A phenylalanine in a loop of the target, next to a short isoleucine-rich strand, marks the site studied here. The target is a precorrin-6x reductase CbiJ/CobK/CbiD multi-domain protein from Bacteroidales, and the binder is a 92-residue miniprotein. All structures and binding outcomes are computational estimates, and none has been measured.

Target sequence: MALLHPDVPLTVTVSVPGGEEIAARTFNPRLGIVGGISIVGVSGIIKPFSKDSFVGSIRKCMQVAVASGAERVVINSGAKSERFVRAIYPELPPQAFVEYGNYIGDTISIAAELGVARLTLGVMIGKAVKLAAGRLDTHSRQATMDKDFIASMLAEAGCTAGVISAARGITLARELWTIVPQERLGDFCRVVISHCMDYCRPLLPDGELTVLLIDESGRCFSA

Starting binder: MEFVITILGYPVRVEVEIRLERNEGGELYWEVTIYAYVYENEEDLERDEPPYIIIAEEPYDPDDDDADDVKKEAAKLLARVLAVLYELLRGR

The predicted pose of the binder on its target:
């Protein structure tokens, strides 16, 4: 868990208006955080992390992956997709898996710089539709779904106007797994992957890039 | 979540917060915030002297991360904070 390996399980409560809760109440945000949050920029406050610092951490992880001697490096967004890509490549050492978080473009560029010959990009639908629209930085605070572009991909995949209309009403990209009919799903996934590849391929000109689009159950699609 | 640890002799109070927030487009995202309050010594902690405050926050996509997944992401972010703290305090 942590570098110091505290033997305390990380118990976290998150409150969602009108929804499921995961506990963050033990930290009591109304009592413990009010004064600390509003004083950013006062003497003694340090914000050590930037995009550059996270990308630097990705570089260190990629260097370890290359040093491991694995035949392939696999990159994924986070904990959920990590479970899925590890199941797809069970023989790869743990070091061969590198988390890109929000920084798909920077991660691929680093892999290219370090001479990675075979790279697998594991991506779930939320980041996939943003990447397909050209977003190499999918920072969730800032990057939003382009529903017009999603509609264009559905049309490209041969989906009906009814399917396209339904897709315009989504609030989470994972709804597309239900909205796209089974007979069109393969074509839609290929369209999404093709667009993702168009933006990612130039970043790895001398290596083999594989894009895996992963659904909610860990089923993957490739082109 | 809140706890106190000691790094290189410095008491550090840590708070971990996970919230659902909305971006400009109204889309939900997870916001993980780590606060680390670094005190010069135990007496300063007990007297609530002004600490150095380290703040780290990172958003996570609900399409990528379920509630249990974001807890794992919070643990990873905490590990990065602790590594930075170790380096900062070692340099003193």
């Amino acid at each position: 868990m942590a570098l110091l390996h505290p033997d305390v399980p990380l118990t976290v409560t998150v409150s969602v208006p009108g929804g499921e809760e995961i506990a963050a109440r033990t930290f009591n945000p109304r009592l413990g955080i009010v004064g600390g949050i509003s004083i950013v920029g006062v003497s003694g406050i340090i914000k050590p992390f930037s995009k550059d610092s996270f990308v630097g951490s990705i570089r260190k992880c990629m260097q370890v992956a290359v040093a491991s001697g694995a035949e392939r490096v696999v990159i994924n967004s986070g904990a959920k997709s990590e479970r899925f890509v590890r199941a797809i490549y069970p023989e790869l050492p743990p070091q061969a898996f590198v988390e890109y978080g929000n920084y798909i473009g920077d991660t691929i560029s680093i892999a290219a710089e370090l001479g990675v010959a075979r790279l697998t990009l594991g991506v779930m639908i939320g980041k996939a539709v943003k990447l397909a629209a050209g977003r190499l930085d999918t920072h969730s605070r800032q990057a939003t779904m382009d529903k017009d572009f999603i509609a264009s991909m559905l049309a490209e995949a041969g989906c009906t106007a009814g399917v396209i209309s339904a897709a315009r009403g989504i609030t989470l990209a994972r709804e597309l797994w239900t909205i796209v009919p089974q007979e069109r799903l393969g074509d839609f996934c290929r369209v999404v992957i093709s667009h993702c590849m168009d933006y990612c391929r130039p970043l790895l000109p001398d290596g083999e890039l594989t894009v895996l689009l992963i659904d909610e159950s860990g089923r993957c699609f490739s082109a | 979540m809140e706890f106190v640890i000691t790094i290189l002799g410095y008491p550090v109070r840590v708070e971990v917060e996970i919230r659902l927030e909305r971006n400009e487009g109204g889309e939900l995202y997870w916001e993980v915030t780590i606060y680390a309050y670094v005190y010069e010594n135990e007496e300063d902690l007990e007297r609530d002297e002004p600490p150095y405050i380290i703040i780290a926050e990172e958003p996570y996509d609900p399409d990528d991360d379920d509630a249990d997944d974001v807890k794992k992401e919070a643990a990873k972010l905490l590990a990065r904070v602790l590594a930075v703290l170790y380096e900062l305090l070692r340099g003193r």

Initially, the binder's fourth strand pairs with the target around Ile46, its second helix covers target Phe49 and Phe54, and the acidic loop between them faces target Lys127 and Arg174. Mutations always refer to the binder.

The first round tries D64Q+D65Q+L82F, and predicted binding drops sharply. Binder Asp64 had hydrogen-bonded to target Ser77 and formed a salt bridge with Lys127, while the other two positions only grazed the target. Removing negative charge from this basic patch may be costly, but the variant cannot be placed reliably and no single mutation can be blamed.

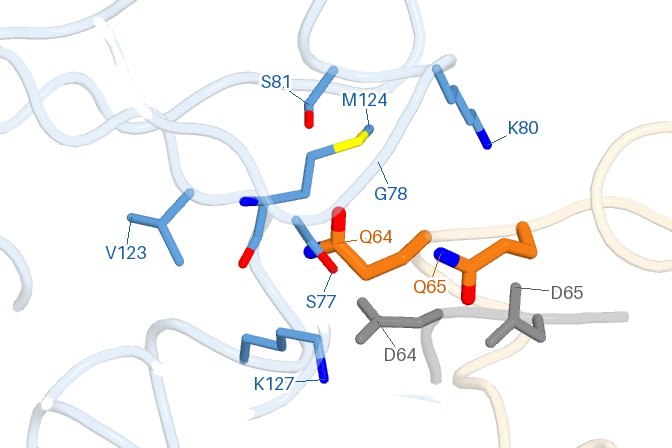
D64Q and D65Q near target Ser77, Lys80 and Lys127, with old side chains gray, new ones orange and target residues blue. Dashes in these pictures mark polar contacts in a single prediction; only those that persist from model to model count as bonds in the text.

G25A+K72E+K76R improves predicted binding. On the binder's second helix, Glu72 replaces a like-charge encounter with target Arg83 by a salt bridge, a plausible source of the gain. Binder Arg76 keeps the bridges to target Glu82 and Glu99 and adds contact with Ala79, while binder Ala25 remains peripheral. The fourth strand also shifts, pairing with target Lys47 and Phe49. All three mutations are kept.

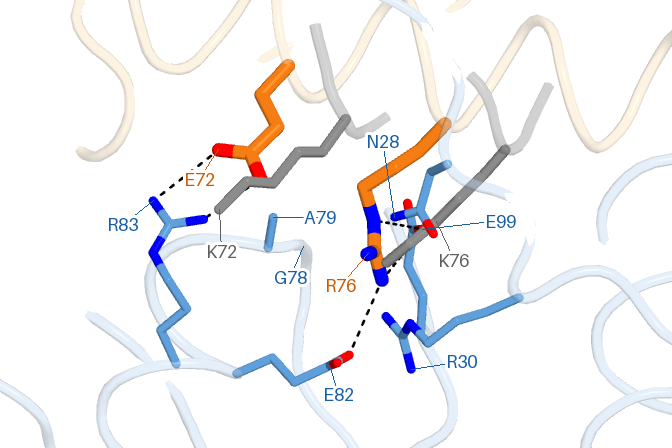
K72E and K76R beside target Ala79, Glu82, Arg83 and Glu99.

With I55V+K71P+G91A, modelled engagement falls below the best design so far. Binder Ile55 had rested on target Ile46 and made backbone hydrogen bonds with Lys47 and Phe49; the shorter valine hardly reaches this strand. The other positions make no lasting target contact, although proline at 71 could distort the binder's helix.

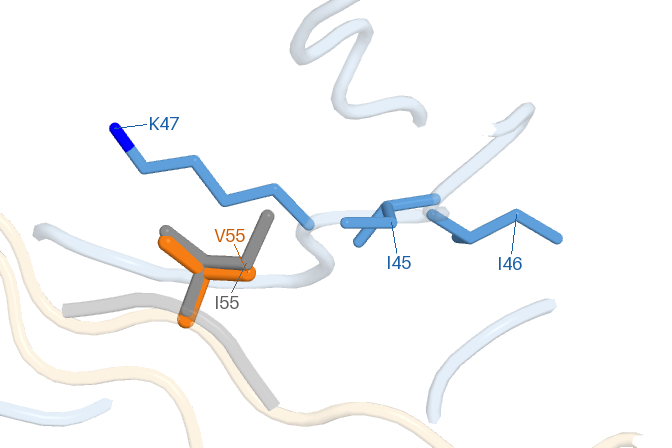
I55V near target Ile45, Ile46 and Lys47, with the old binder overlaid on the new pose.

The next round tries M1E+Y52M+A67H, and predicted binding drops. In the fourth strand, position 52 exchanges target Val40 for Ile39, while positions 1 and 67 contribute little before or after. These contacts leave the loss unexplained.

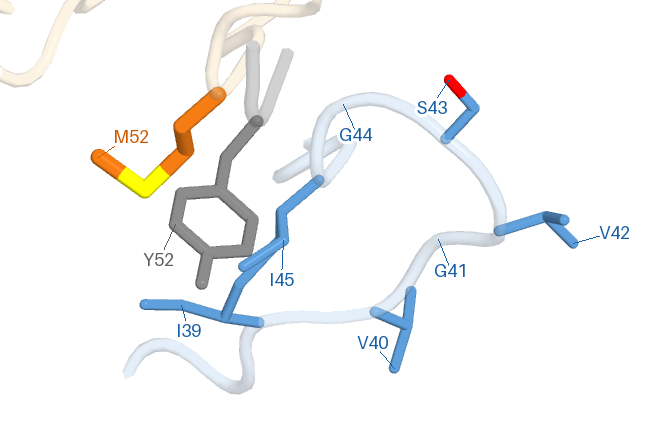
Y52M beside target Ile39 and Val40.

P51L strengthens binding in the model and is carried forward. Binder Pro51 only skimmed target Ser43 and Ile45, whereas Leu51 makes a backbone hydrogen bond with Ile45. Proline lacks an amide hydrogen, so replacing it probably allows the strand pairing to extend. Binder Tyr35 and Ile55 also gain contact with target Ile39.

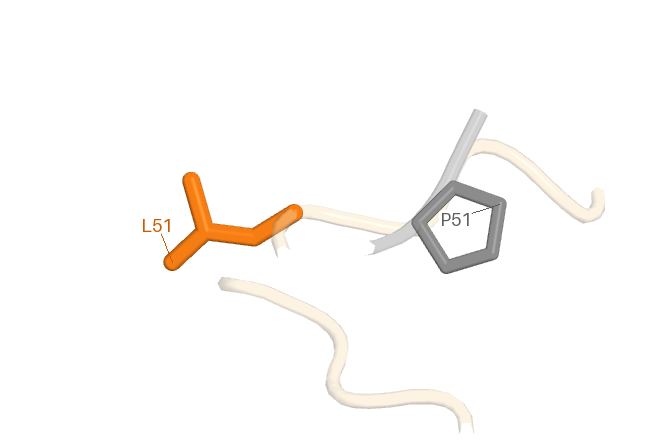
P51L, with the old binder overlaid on the new pose and no target residue near enough to draw.

Y52E leaves predicted engagement comparable to the best design so far, and is not adopted in this round. The tyrosine lay against target Ile45 and Lys47; glutamate gives up the first and forms a salt bridge with the second. Lost packing, here and elsewhere, may offset the new charge pair.

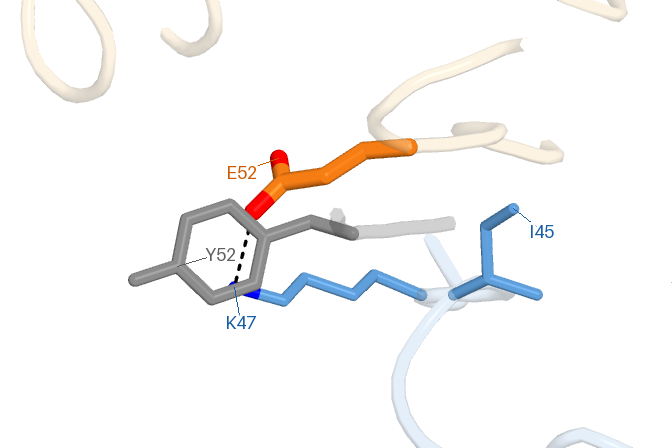
Y52E beside target Ile45 and Lys47.

On trying I18Y+I55F+R80N, computed binding falls steeply. Binder Phe55 meets target Pro48 but loses the isoleucine's strand pairing. On the helix, Arg80 had lain across target Phe49 and Phe54, hydrogen-bonded to Ser57 and bridged to Glu99, and asparagine seems too short to do this. Position 18 stays clear of the target, and the mutations' separate costs are unknown.

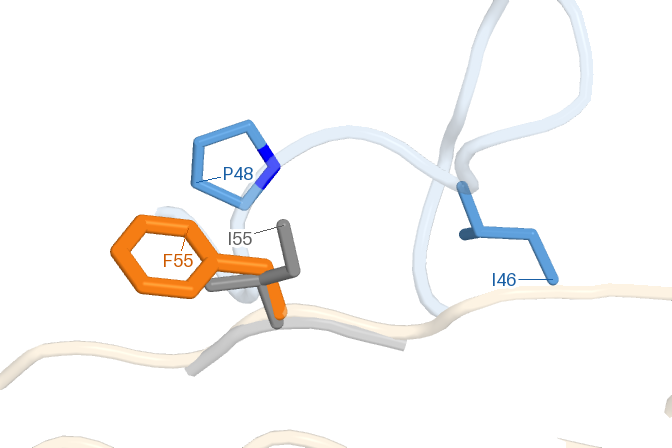
I55F near target Ile46 and Pro48, with the old binder overlaid on the new pose.

E73Q greatly weakens predicted binding. Binder Glu73, in the second helix, touched target Gly78 and hydrogen-bonded to the backbone of Ala79, despite sitting near the like-charged Glu99. Glutamine might be expected to relieve that repulsion, yet the variant has no dependable placement, and the contacts do not say why.

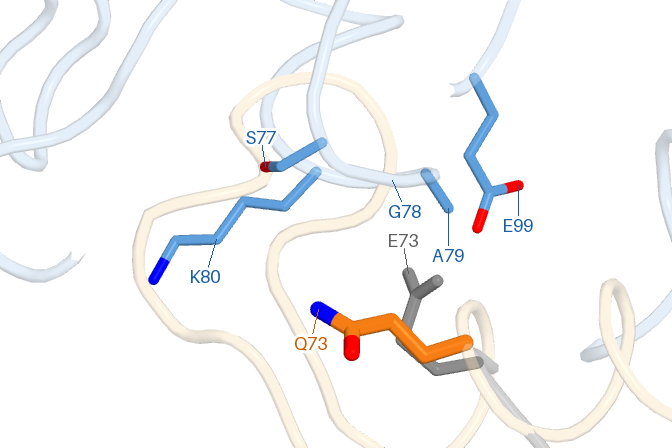
E73Q near target Gly78, Ala79 and Glu99, with the variant overlaid on the earlier pose.

Y37F+D63T+R80V sharply reduces modelled engagement, again leaving no trustworthy complex. Binder Tyr37 was marginal, but Asp63 in the loop nestled against target Gly126, Leu172 and Ala173, hydrogen-bonding to the Ala173 backbone. Threonine may be a poorer acceptor there, and valine cannot supply the reach or charge of binder Arg80.

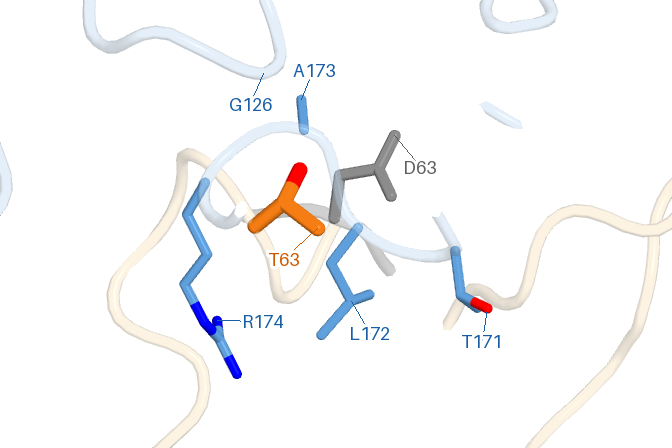
D63T beside target Gly126, Leu172, Ala173 and Arg174.

Next comes K71V+E72R+A79M, and predicted binding drops heavily. Binder Glu72 had touched target Ala79 and bridged to Arg83, whereas arginine holds no contact, consistent with repulsion between positive charges. Binder positions 71 and 79 stay off the target, though the strand pairing also slips.

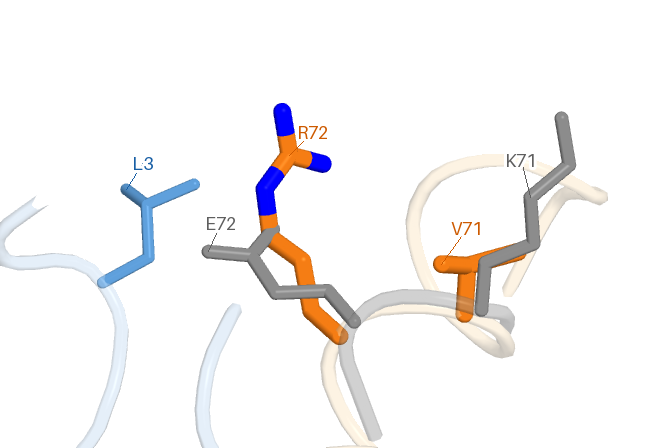
E72R and K71V with target Leu3, the old binder overlaid on the new pose.

Y52E+P62V+V84F improves computed binding, and all three are retained. On the helix, binder Phe84 keeps the valine's contact with target Phe49 and extends to Lys47. In the loop, Val62 makes a backbone hydrogen bond to target Arg174, which the proline only brushed. Binder Glu52 now scarcely meets the target and was neutral alone, so the other two mutations are likelier contributors. The bond from binder Leu51 to target Ile45 lapses in this model.

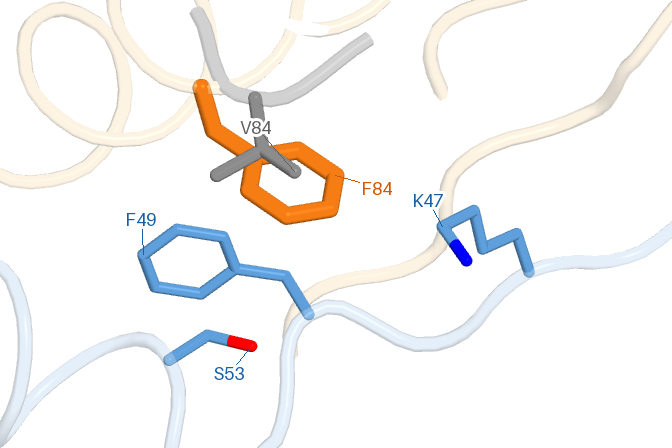
V84F beside target Lys47, Phe49 and Ser53.

With L28P+T33N+E73Q, predicted engagement rises above the best design so far, and the set is kept. Binder Pro28, in the third strand, gains contact with target Leu172, while position 33 remains uninvolved. Binder Gln73 preserves the contacts with target Gly78 and Ala79 and now hydrogen-bonds to Glu99. Since E73Q alone fared so badly earlier, its value appears to depend on the surrounding design.

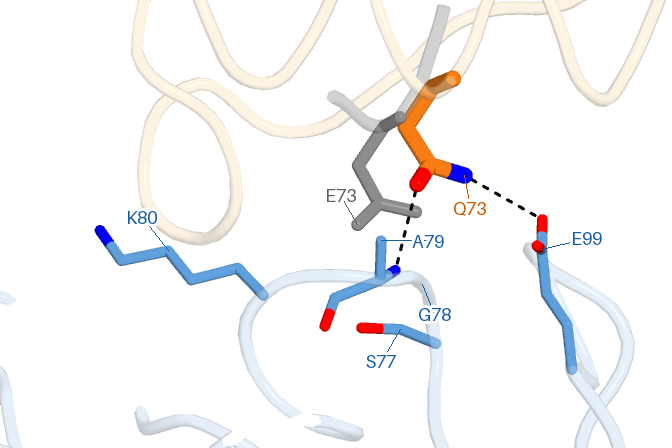
E73Q beside target Gly78, Ala79 and Glu99.

The following round tries P50D+L51Y+Y86P, and modelled binding falls steeply. Binder Leu51 had regained its bond with target Ile45, but tyrosine lies against Gly44 instead, so an available amide hydrogen does not guarantee pairing. Positions 50 and 86 were marginal, although proline may disrupt the helix: binder Leu77 and Phe84 lose contact with target Phe49 and Ser53, respectively.

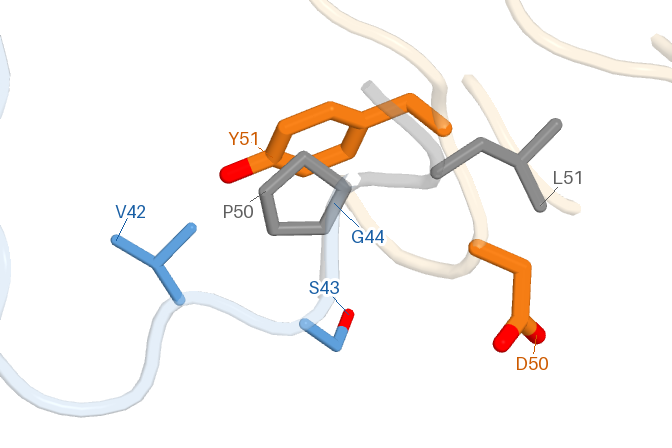
L51Y and P50D beside target Val42, Ser43 and Gly44.

I18R+E31K+L82M weakens predicted binding. Charge reversal in the third strand removes the salt bridge from binder Glu31 to target Arg141, and Met82 on the helix loses the leucine's contact with target Val14. Either could matter, whereas position 18 had little contact to lose.

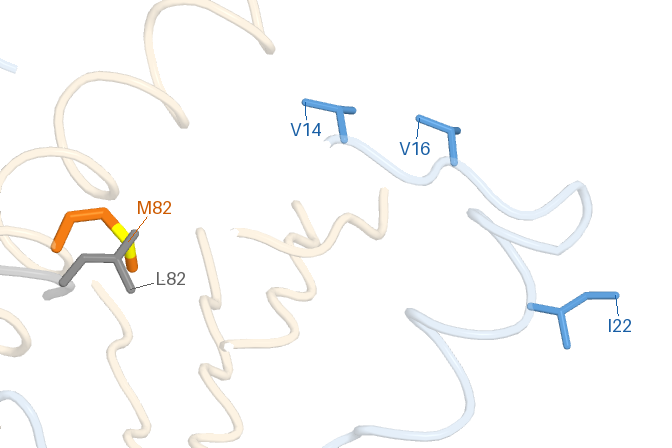
L82M near target Val14, Val16 and Ile22.

I53D lowers predicted engagement relative to the best design so far. Binder Ile53 paired through its backbone with target Ile45 and Lys47; aspartate keeps only the Lys47 pairing and rests against Ile46. A charged residue with low strand propensity probably suits this hydrophobic edge poorly.

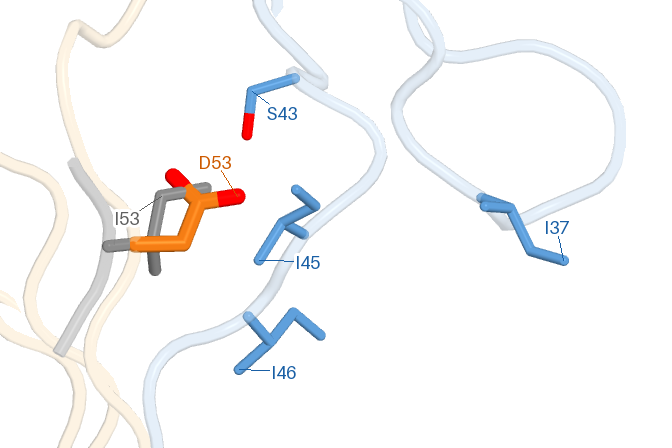
I53D near target Ile45 and Ile46.

The best design overall carries G25A+L28P+T33N+P51L+Y52E+P62V+K72E+E73Q+K76R+V84F. It has a confidently modelled interface and is predicted to bind far better than the starting design.

Final binder: MEFVITILGYPVRVEVEIRLERNEAGEPYWEVNIYAYVYENEEDLERDEPLEIIIAEEPYDVDDDDADDVKEQAARLLARVLAFLYELLRGR

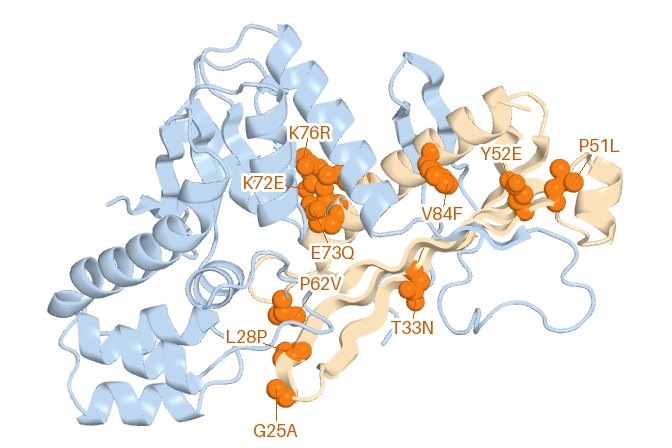
The final complex, with the target pale blue, the binder pale orange and side chains that differ from the start as orange spheres.

The predictions favor a binder that pairs its backbone with the target from Ile45 to Phe49, using leucine at binder position 51 and isoleucine at 53 and 55. Target Phe49 and Phe54 are best covered by a helix bearing Leu77, Val81, Phe84 and the long, charged Arg80. Charges should complement the target, with binder Glu72 facing Arg83, Arg76 facing Glu82 and Glu99, Glu31 facing Arg141, and the loop's aspartates facing the patch around Lys127 and Arg174. Glutamine at binder position 73 is favored only in context.

The predictions disfavor proline at 51 or within the second helix, aspartate at 53, shorter side chains at 80, loss of the loop's acids, and positive charge at 31 or 72. Most of these preferences rest on combined mutations; those at 51 and 53 have the support of single changes.